# Substitutions in a minibinder against UDP-GlcNAc:betaGal beta-1,3-N-acetylglucosaminyltransferase-like protein 1

Target sequence: MTTFLFCFRETIWKLRVDFLQERVLSRWENFTIWNAGKQGRKLYRSLSPTNQRKVKAFCDVDENKIQKSFYTYEESEQRPKPKVPILHYKEAKGPFIICVKLDMTGGVLEENIKSLQLKEGTDYYHFN

Starting minibinder: QSEAEKLAKSILNAAFKDDSNYSEETKKEVKKAVEYFLNHKKFLSFLKDFVKHAKKLKSEHVRQLALRYLSEYVDELLDDDD

This is the structural model for those sequences.
């Protein structure tokens, strides 16, 4: 029962990451992942090395996540190991991959995106 | 009931729309998952929300929205505190 749900979840994740890399990230020289938590870091680790190098920063609204100031990908083969800044969303620069789950923010995410005057498709893409 | 089945067909059509390169194994897996989800009453409201947002998108993005919704729903079934 739950075994096929785990496989299904991983299958869908791979399909979504593949699309993201082929159709969105291929057009960008660099970008910021919006969500410095588990989902944003999972996305980062799921990217090709080429696209990992394009990640300029993670950003977030949560001060507790920003306190660390950097994420280090310890399992990377690169030397030095990738060390990616974690910024408040007001300090970060686009384009953005929005990796925040639907319906978790009560509209706050949409308000924050609007406050930065970002254009969907050009300045950001909703991954989650 | 019948509404849930109609909406489930809608999200499956969106996920597998023409020119998909998905394997037959992938298609079977997704169909099995959606059939399993029909046993849960929260799925109907989830499907309604998908349709609402899908109407605002160009067709090339509707597939990705469908995959996002299915991924999020399975996360709710497997990981309550994510």
């Amino acid at each position: 029962m739950t075994t096929f749900l785990f496989c299904f979840r991983e299958t869908i994740w791979k399909l979504r990451v593949d699309f993201l890399q082929e159709r969105v990230l291929s057009r960008w020289e660099n970008f910021t992942i919006w969500n410095a938590g588990k989902q944003g870091r999972k996305l980062y680790r799921s990217l090709s090395p080429t696209n990992q190098r394009k990640v300029k920063a993670f950003c977030d609204v949560d001060e507790n996540k920003i306190q660390k100031s950097f994420y280090t990908y310890e399992e990377s083969e690169q030397r030095p190991k990738p060390k990616v800044p974690i910024l408040h969303y007001k300090e970060a620069k686009g384009p953005f991959i929005i990796c925040v789950k639907l319906d978790m923010t009560g509209g706050v995410l949409e308000e924050n995106i609007k406050s930065l005057q970002l254009k969907e498709g050009t300045d950001y893409y909703h991954f989650n | 009931q019948s509404e849930a089945e109609k909406l489930a067909k809608s999200i499956l059509n969106a996920a597998f729309k023409d020119d998909s390169n998905y394997s037959e194994e992938t298609k079977k897996e997704v169909k099995k998952a959606v059939e399993y989800f029909l046993n849960h009453k929260k799925f109907l409201s989830f499907l309604k929300d998908f349709v609402k947002h899908a109407k605002k998108l160009k067709s090339e993005h509707v597939r990705q929205l469908a995959l996002r919704y299915l991924s999020e729903y399975v996360d709710e079934l497997l990981d309550d505190d994510d």

All structures and effects on binding are a model's predictions, presumably reasonable but never measured.

## Design 1: E72K

E72K reversed the charge of binder Glu72, which grazed target Lys101 and Leu102 from helix 4. The substitution was predicted to strengthen binding, and this design became the reference, the basis for further substitutions and comparisons. Lys72 had no steady partner here, so the gain may have reflected less repulsion from target Lys101.

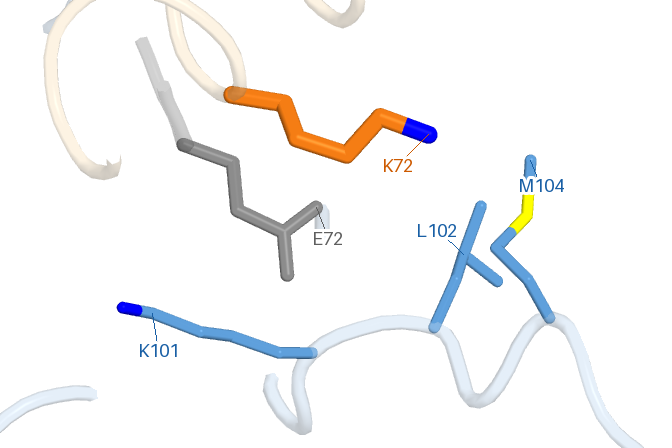
E72K near target Lys101, Leu102 and Met104, with the old side chain gray, the new one orange and target residues blue. Dashes in these pictures mark polar contacts in a single prediction; the text goes by what most predictions agree on, which may be fewer bonds.

## Design 2: A33Y

In helix 2, A33Y enlarged an alanine that lay against target Phe4 and Phe8. Predicted binding weakened, and the reference stood. The tyrosine also reached target Cys7, but the binder shifted and its Val30 left target Phe8, suggesting too little room for the ring.

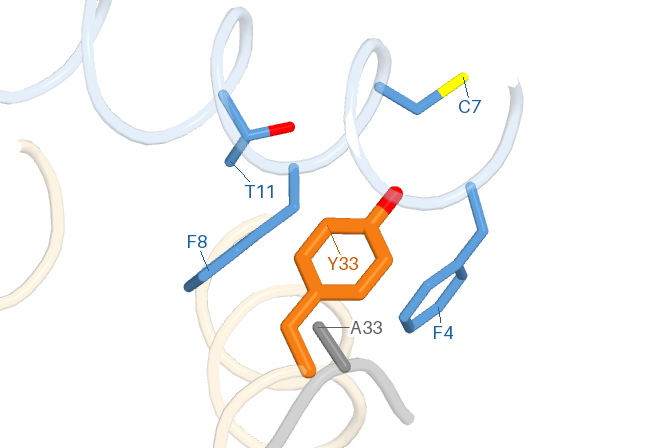
A33Y beside target Phe4, Cys7 and Phe8.

## Design 3: A33I+L78V

A33I replaced the same alanine, while L78V shortened a helix 4 leucine touching target Met1, Leu5, Phe6 and Arg9. The pair was predicted to weaken binding greatly and was dropped. No reliable placement of the binder emerged; crowding at position 33 or lost reach at 78 could have been responsible.

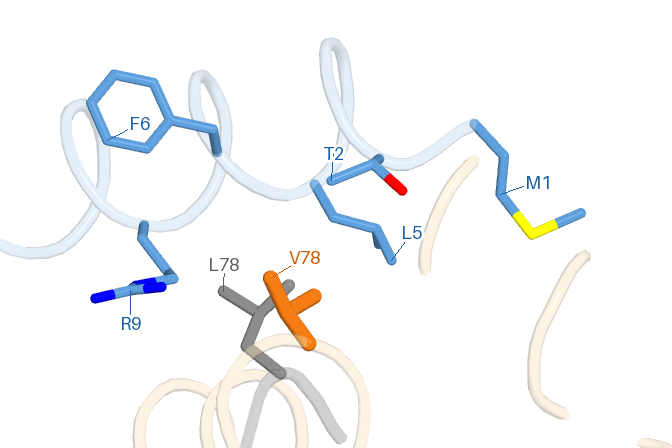
L78V with target Met1, Leu5, Phe6 and Arg9.

## Design 4: V30I+H61M

Binder Val30, in helix 2, rested on target Phe8, whereas His61, in binder helix 4, had no lasting contact. V30I+H61M was predicted to strengthen binding and became the reference. Ile30 spanned target Phe8 and Ile12, and Met61 met target Phe19 and Tyr125. Both plausibly buried more nonpolar surface, though their contributions could not be separated.

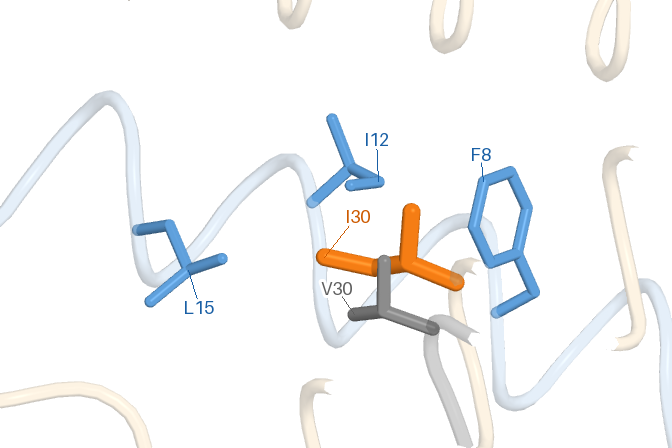
V30I near target Phe8, Ile12 and Leu15.

## Design 5: E29Q+I30A+L67E

E29Q neutralized a helix 2 glutamate that touched target Phe4 and hydrogen-bonded to Thr11 and the Phe8 backbone. I30A trimmed the new isoleucine, and L67E charged a helix 4 site facing target Ile12, Leu15 and Arg16. Modelled binding weakened sharply, and none was kept. The complex could not be modelled confidently, perhaps because nonpolar packing was removed and a charge buried.

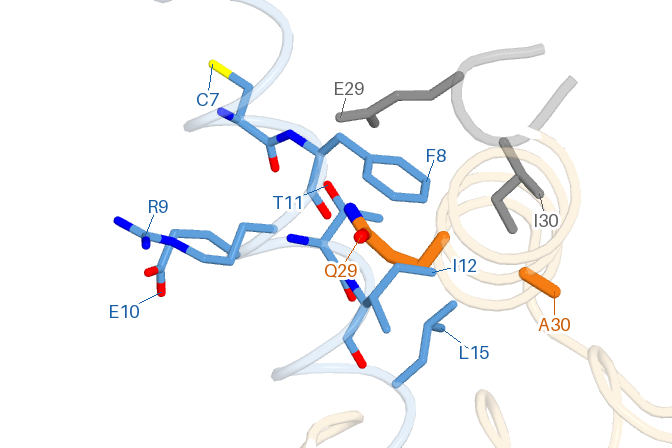
E29Q+I30A laid onto the earlier pose, near target Phe8, Thr11 and Ile12.

## Design 6: Y22N+K32R+D81Y

These substitutions replaced loop residue Tyr22, on target Leu15; Lys32 of helix 2, on target Phe4; and tail residue Asp81, which brushed target Lys101. They were predicted to weaken binding greatly and were discarded. Arg32 still touched target Phe4, but Asn22 lost its partner and Tyr81 met target Leu5 in a shifted pose. Removing one aromatic ring and adding another elsewhere may have favored a poorer alignment.

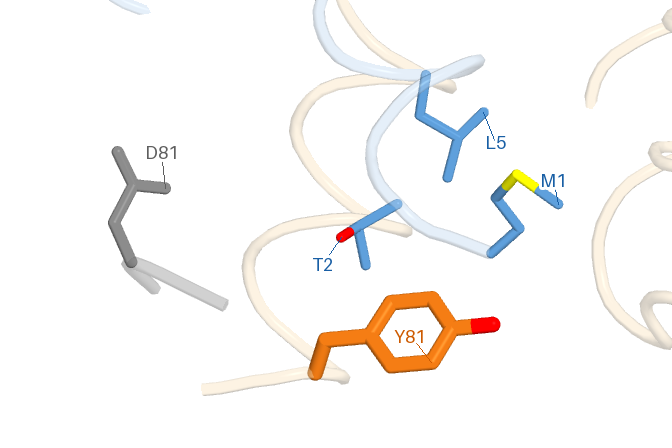
D81Y near target Met1, Thr2 and Leu5, with the old binder laid onto the new pose.

## Design 7: L70F+D79A

L70F enlarged a helix 4 leucine seated on target Phe8, and D79A altered a tail residue without steady contacts. Much weaker binding was predicted, leaving the reference in place. Phe70 only skimmed target Ile12, and binder Glu29 lost contacts with target Phe8 and Thr11. The ring possibly fitted badly in this crowded patch.

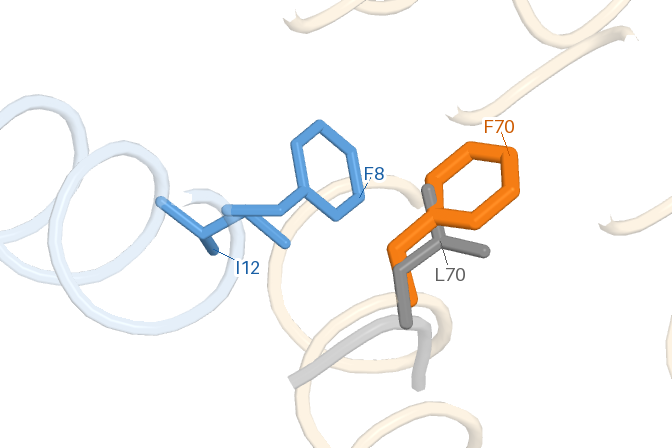
L70F beside target Phe8 and Ile12.

## Design 8: A66G

Binder Ala66, in helix 4, made no regular contact with the target. A66G was predicted to weaken binding and was not retained. Glycine made none either, but its flexibility may have destabilized the helix, whose Met61 lost touch with target Tyr125.

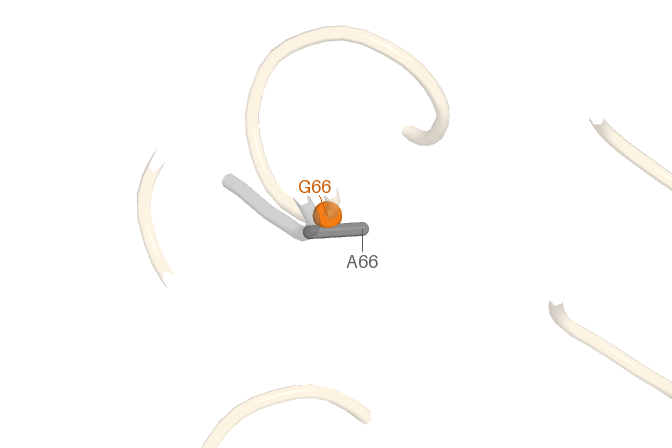
A66G, with no target residue close enough to draw.

## Design 9: T26R

T26R lengthened a helix 2 residue lying lightly against target Thr11 and Leu15. Predicted binding weakened greatly, so threonine stayed. Arg26 pressed on target Thr11, while the binder moved and its Glu29 lost contacts with target Phe8 and Thr11. The long, charged side chain probably displaced its neighbor.

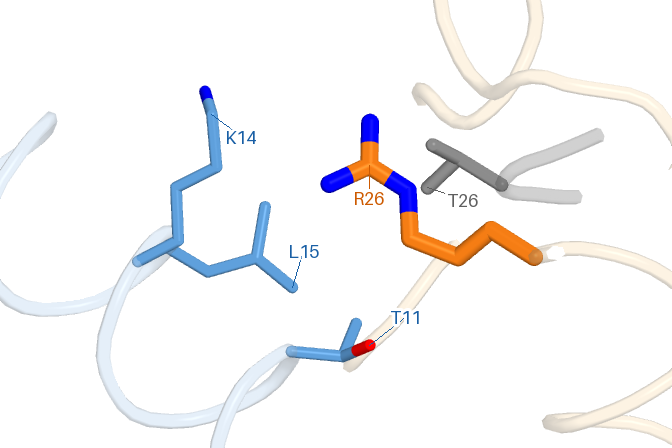
T26R near target Thr11, Lys14 and Leu15.

## Design 10: Y36F+Q64W+V74M

Y36F altered a helix 2 tyrosine on target Met1 and Leu5. In helix 4, Q64W replaced a glutamine on target Phe19, and V74M a valine on target Leu5, Phe8 and Arg9. Binding was predicted to stay about the same, and the reference remained. Trp64 added target Arg16, Leu20, Phe127 and a hydrogen bond to the His126 backbone, but Phe36 lost target Met1 and Met74 lost target Leu5. Gains and losses may have cancelled.

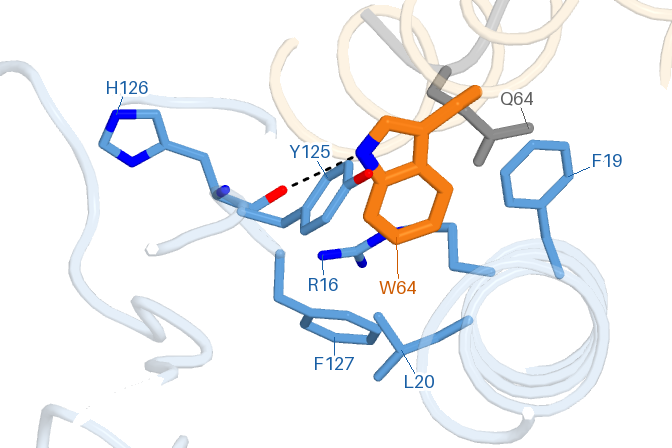
Q64W among target Arg16, Phe19, Leu20, His126 and Phe127.

## Design 11: K72E

In the reference, binder Lys72 now formed a salt bridge with target Asp103. K72E restored the original glutamate and was predicted to weaken binding greatly, so lysine was kept. Glu72 merely grazed target Lys101 and Leu102. With Design 1, this suggested that an acid was unfavorable here, probably in part because of target Asp103.

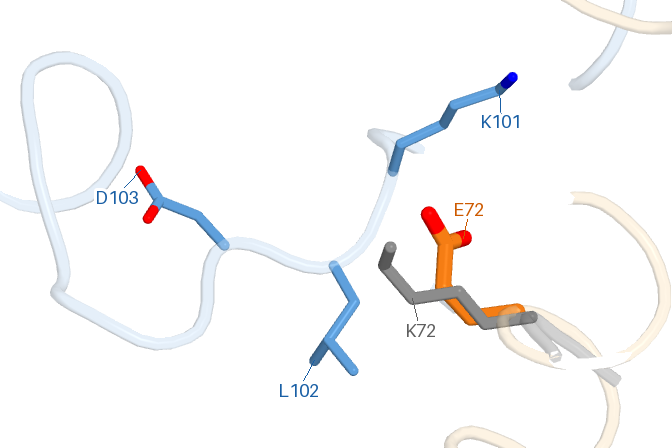
K72E near target Lys101, Leu102 and Asp103.

## Design 12: I30M+R68K+L78A

I30M changed the isoleucine on target Phe8 and Ile12, R68K a helix 4 arginine holding target Phe127 and Asn128, and L78A the leucine on target Leu5, Phe6 and Arg9. Computed binding weakened markedly, and the set was rejected. In a shifted pose, Met30 disengaged, Lys68 hydrogen-bonded to the target's His126 backbone, and Ala78 scarcely reached target Arg9. Lost nonpolar packing was a likely cause.

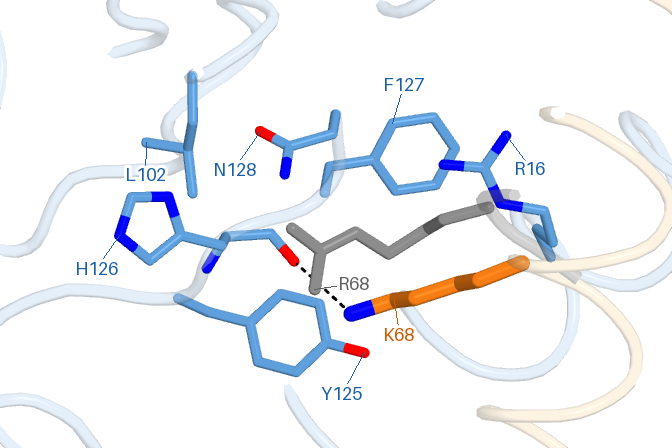
R68K beside target His126, Phe127 and Asn128.

## Design 13: Q64W+K72N

Q64W again replaced the glutamine on target Phe19, while K72N removed the lysine paired with target Asp103. Predicted binding was essentially unchanged, and neither was adopted. Trp64 again made broad contacts, whereas Asn72 only brushed target Asn128. The tryptophan either offset the lost salt bridge, or neither change mattered much.

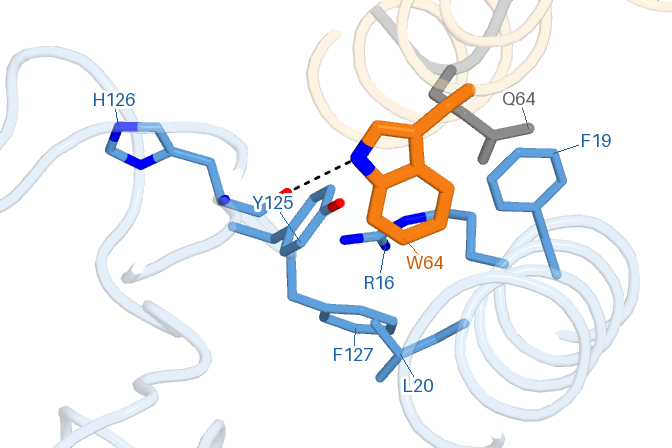
Q64W with target Arg16, Phe19, His126 and Phe127.

## Design 14: F37I+R63W

Binder Phe37, in helix 2, leaned on target Phe8, and binder Arg63, in helix 4, just reached target Phe19. F37I+R63W was predicted to weaken binding severely and was set aside. Neither new residue held a contact, and binder Ile30 also left target Phe8, hinting that the Phe37 ring had supported that cluster.

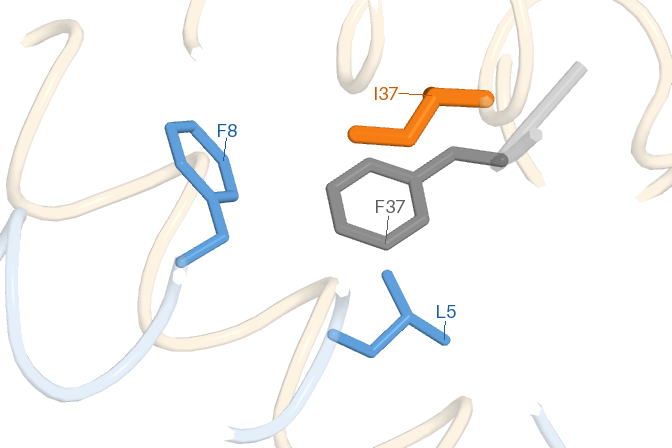
F37I near target Leu5 and Phe8.

## Design 15: Y36N

Y36N put a small polar residue in place of the tyrosine covering target Met1 and Leu5. A large weakening of binding was predicted, and tyrosine stayed. Asn36 hardly reached target Met1, and binder Tyr22 and Glu29 also lost contacts. The ring presumably helped seat all of helix 2.

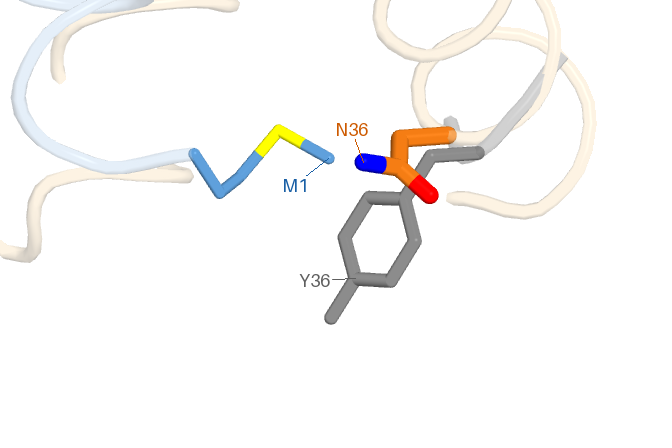
Y36N near target Met1, with the old binder laid onto the new pose.

## Design 16: K9E+R63T+S71A

K9E changed a helix 1 lysine with no steady target partner, R63T the arginine grazing target Phe19, and S71A a helix 4 serine hydrogen-bonded to target Arg16. Together they were predicted to strengthen binding, giving a new reference. Ala71 lay against target Arg16, Glu9 and Thr63 of the binder had no stable contacts, and binder Glu60 lost its salt bridge to target Arg23. The contacts did not explain the gain, although alanine's preference for helices may have helped.

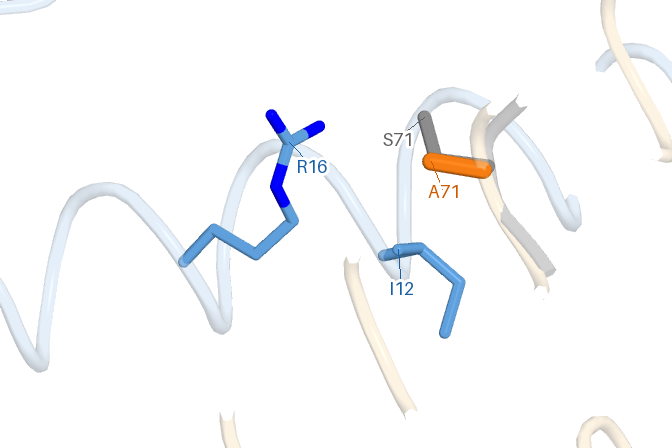
S71A beside target Ile12 and Arg16.

## Design 17: Y36E+M61L

Y36E replaced the tyrosine on target Met1 and Leu5, and M61L the methionine on target Phe19 and Tyr125. Modelled binding weakened greatly, and both were dropped. Glu36 found no partner, and Leu61 only skimmed target Tyr125. Both sites lost nonpolar contact, the probable cause.

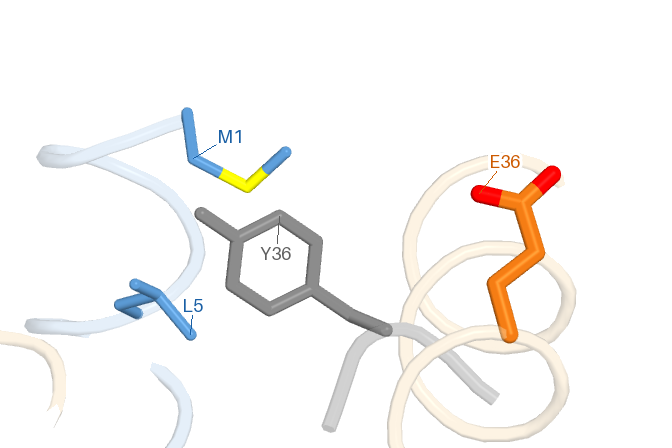
Y36E near target Met1 and Leu5.

## Design 18: S20D+T26A+L44K

T26A shortened the threonine now resting on target Thr11 and Leu15; S20D, in a loop, and L44K, in helix 3, changed residues without steady target contacts. The combination was predicted to weaken binding greatly and was not kept. None of the new residues engaged the target. Alanine may have left a gap, or Lys44 may have disturbed the binder's fold.

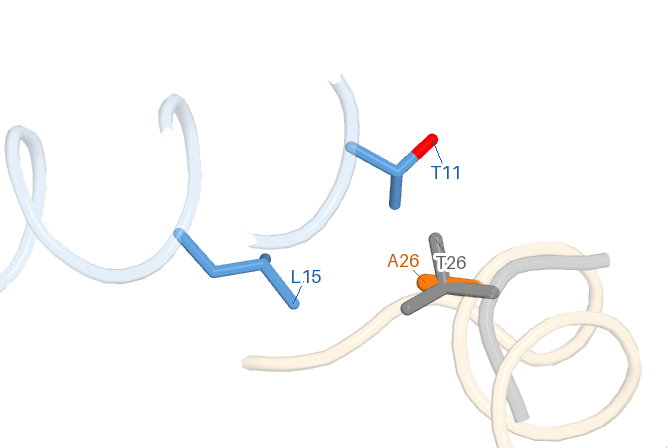
T26A beside target Thr11 and Leu15.

## What the predictions favored

Design 16 was the best overall, carrying K9E+V30I+H61M+R63T+S71A+E72K, and was predicted to bind far more strongly than the starting minibinder.

Final sequence: QSEAEKLAESILNAAFKDDSNYSEETKKEIKKAVEYFLNHKKFLSFLKDFVKHAKKLKSEMVTQLALRYLAKYVDELLDDDD

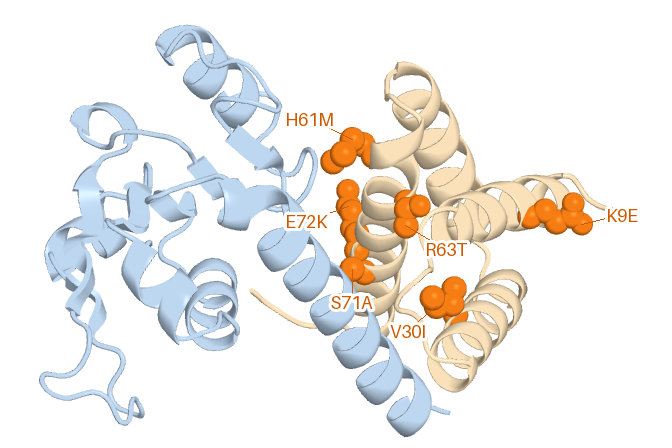
The final complex, with the target pale blue, the binder pale orange and side chains that differ from the start as orange spheres.

The predictions favored a close nonpolar fit of binder helices 2 and 4 against target Phe4, Leu5, Phe8, Ile12 and Leu15. On the binder, this meant a small Ala33, aliphatic Ile30, Leu67, Leu70, Val74 and Leu78, and aromatic rings at 36 and 37, with Met61 extending the patch to target Phe19 and Tyr125.

Around that core, binder Thr26 and Glu29 met target Thr11, binder Arg68 held the target's C-terminus, and binder Asp75 paired with target Arg9. Lysine was preferred to glutamate at binder position 72.

Single substitutions argued against bulky residues at binder positions 26 and 33, a small polar residue at 36 and glycine at 66. Combined substitutions argued, less directly, against shortening or charging the nonpolar core. Extra contacts alone did not ensure stronger predicted binding, and many of the poorest designs pulled binder Glu29 away from target Phe8 and Thr11.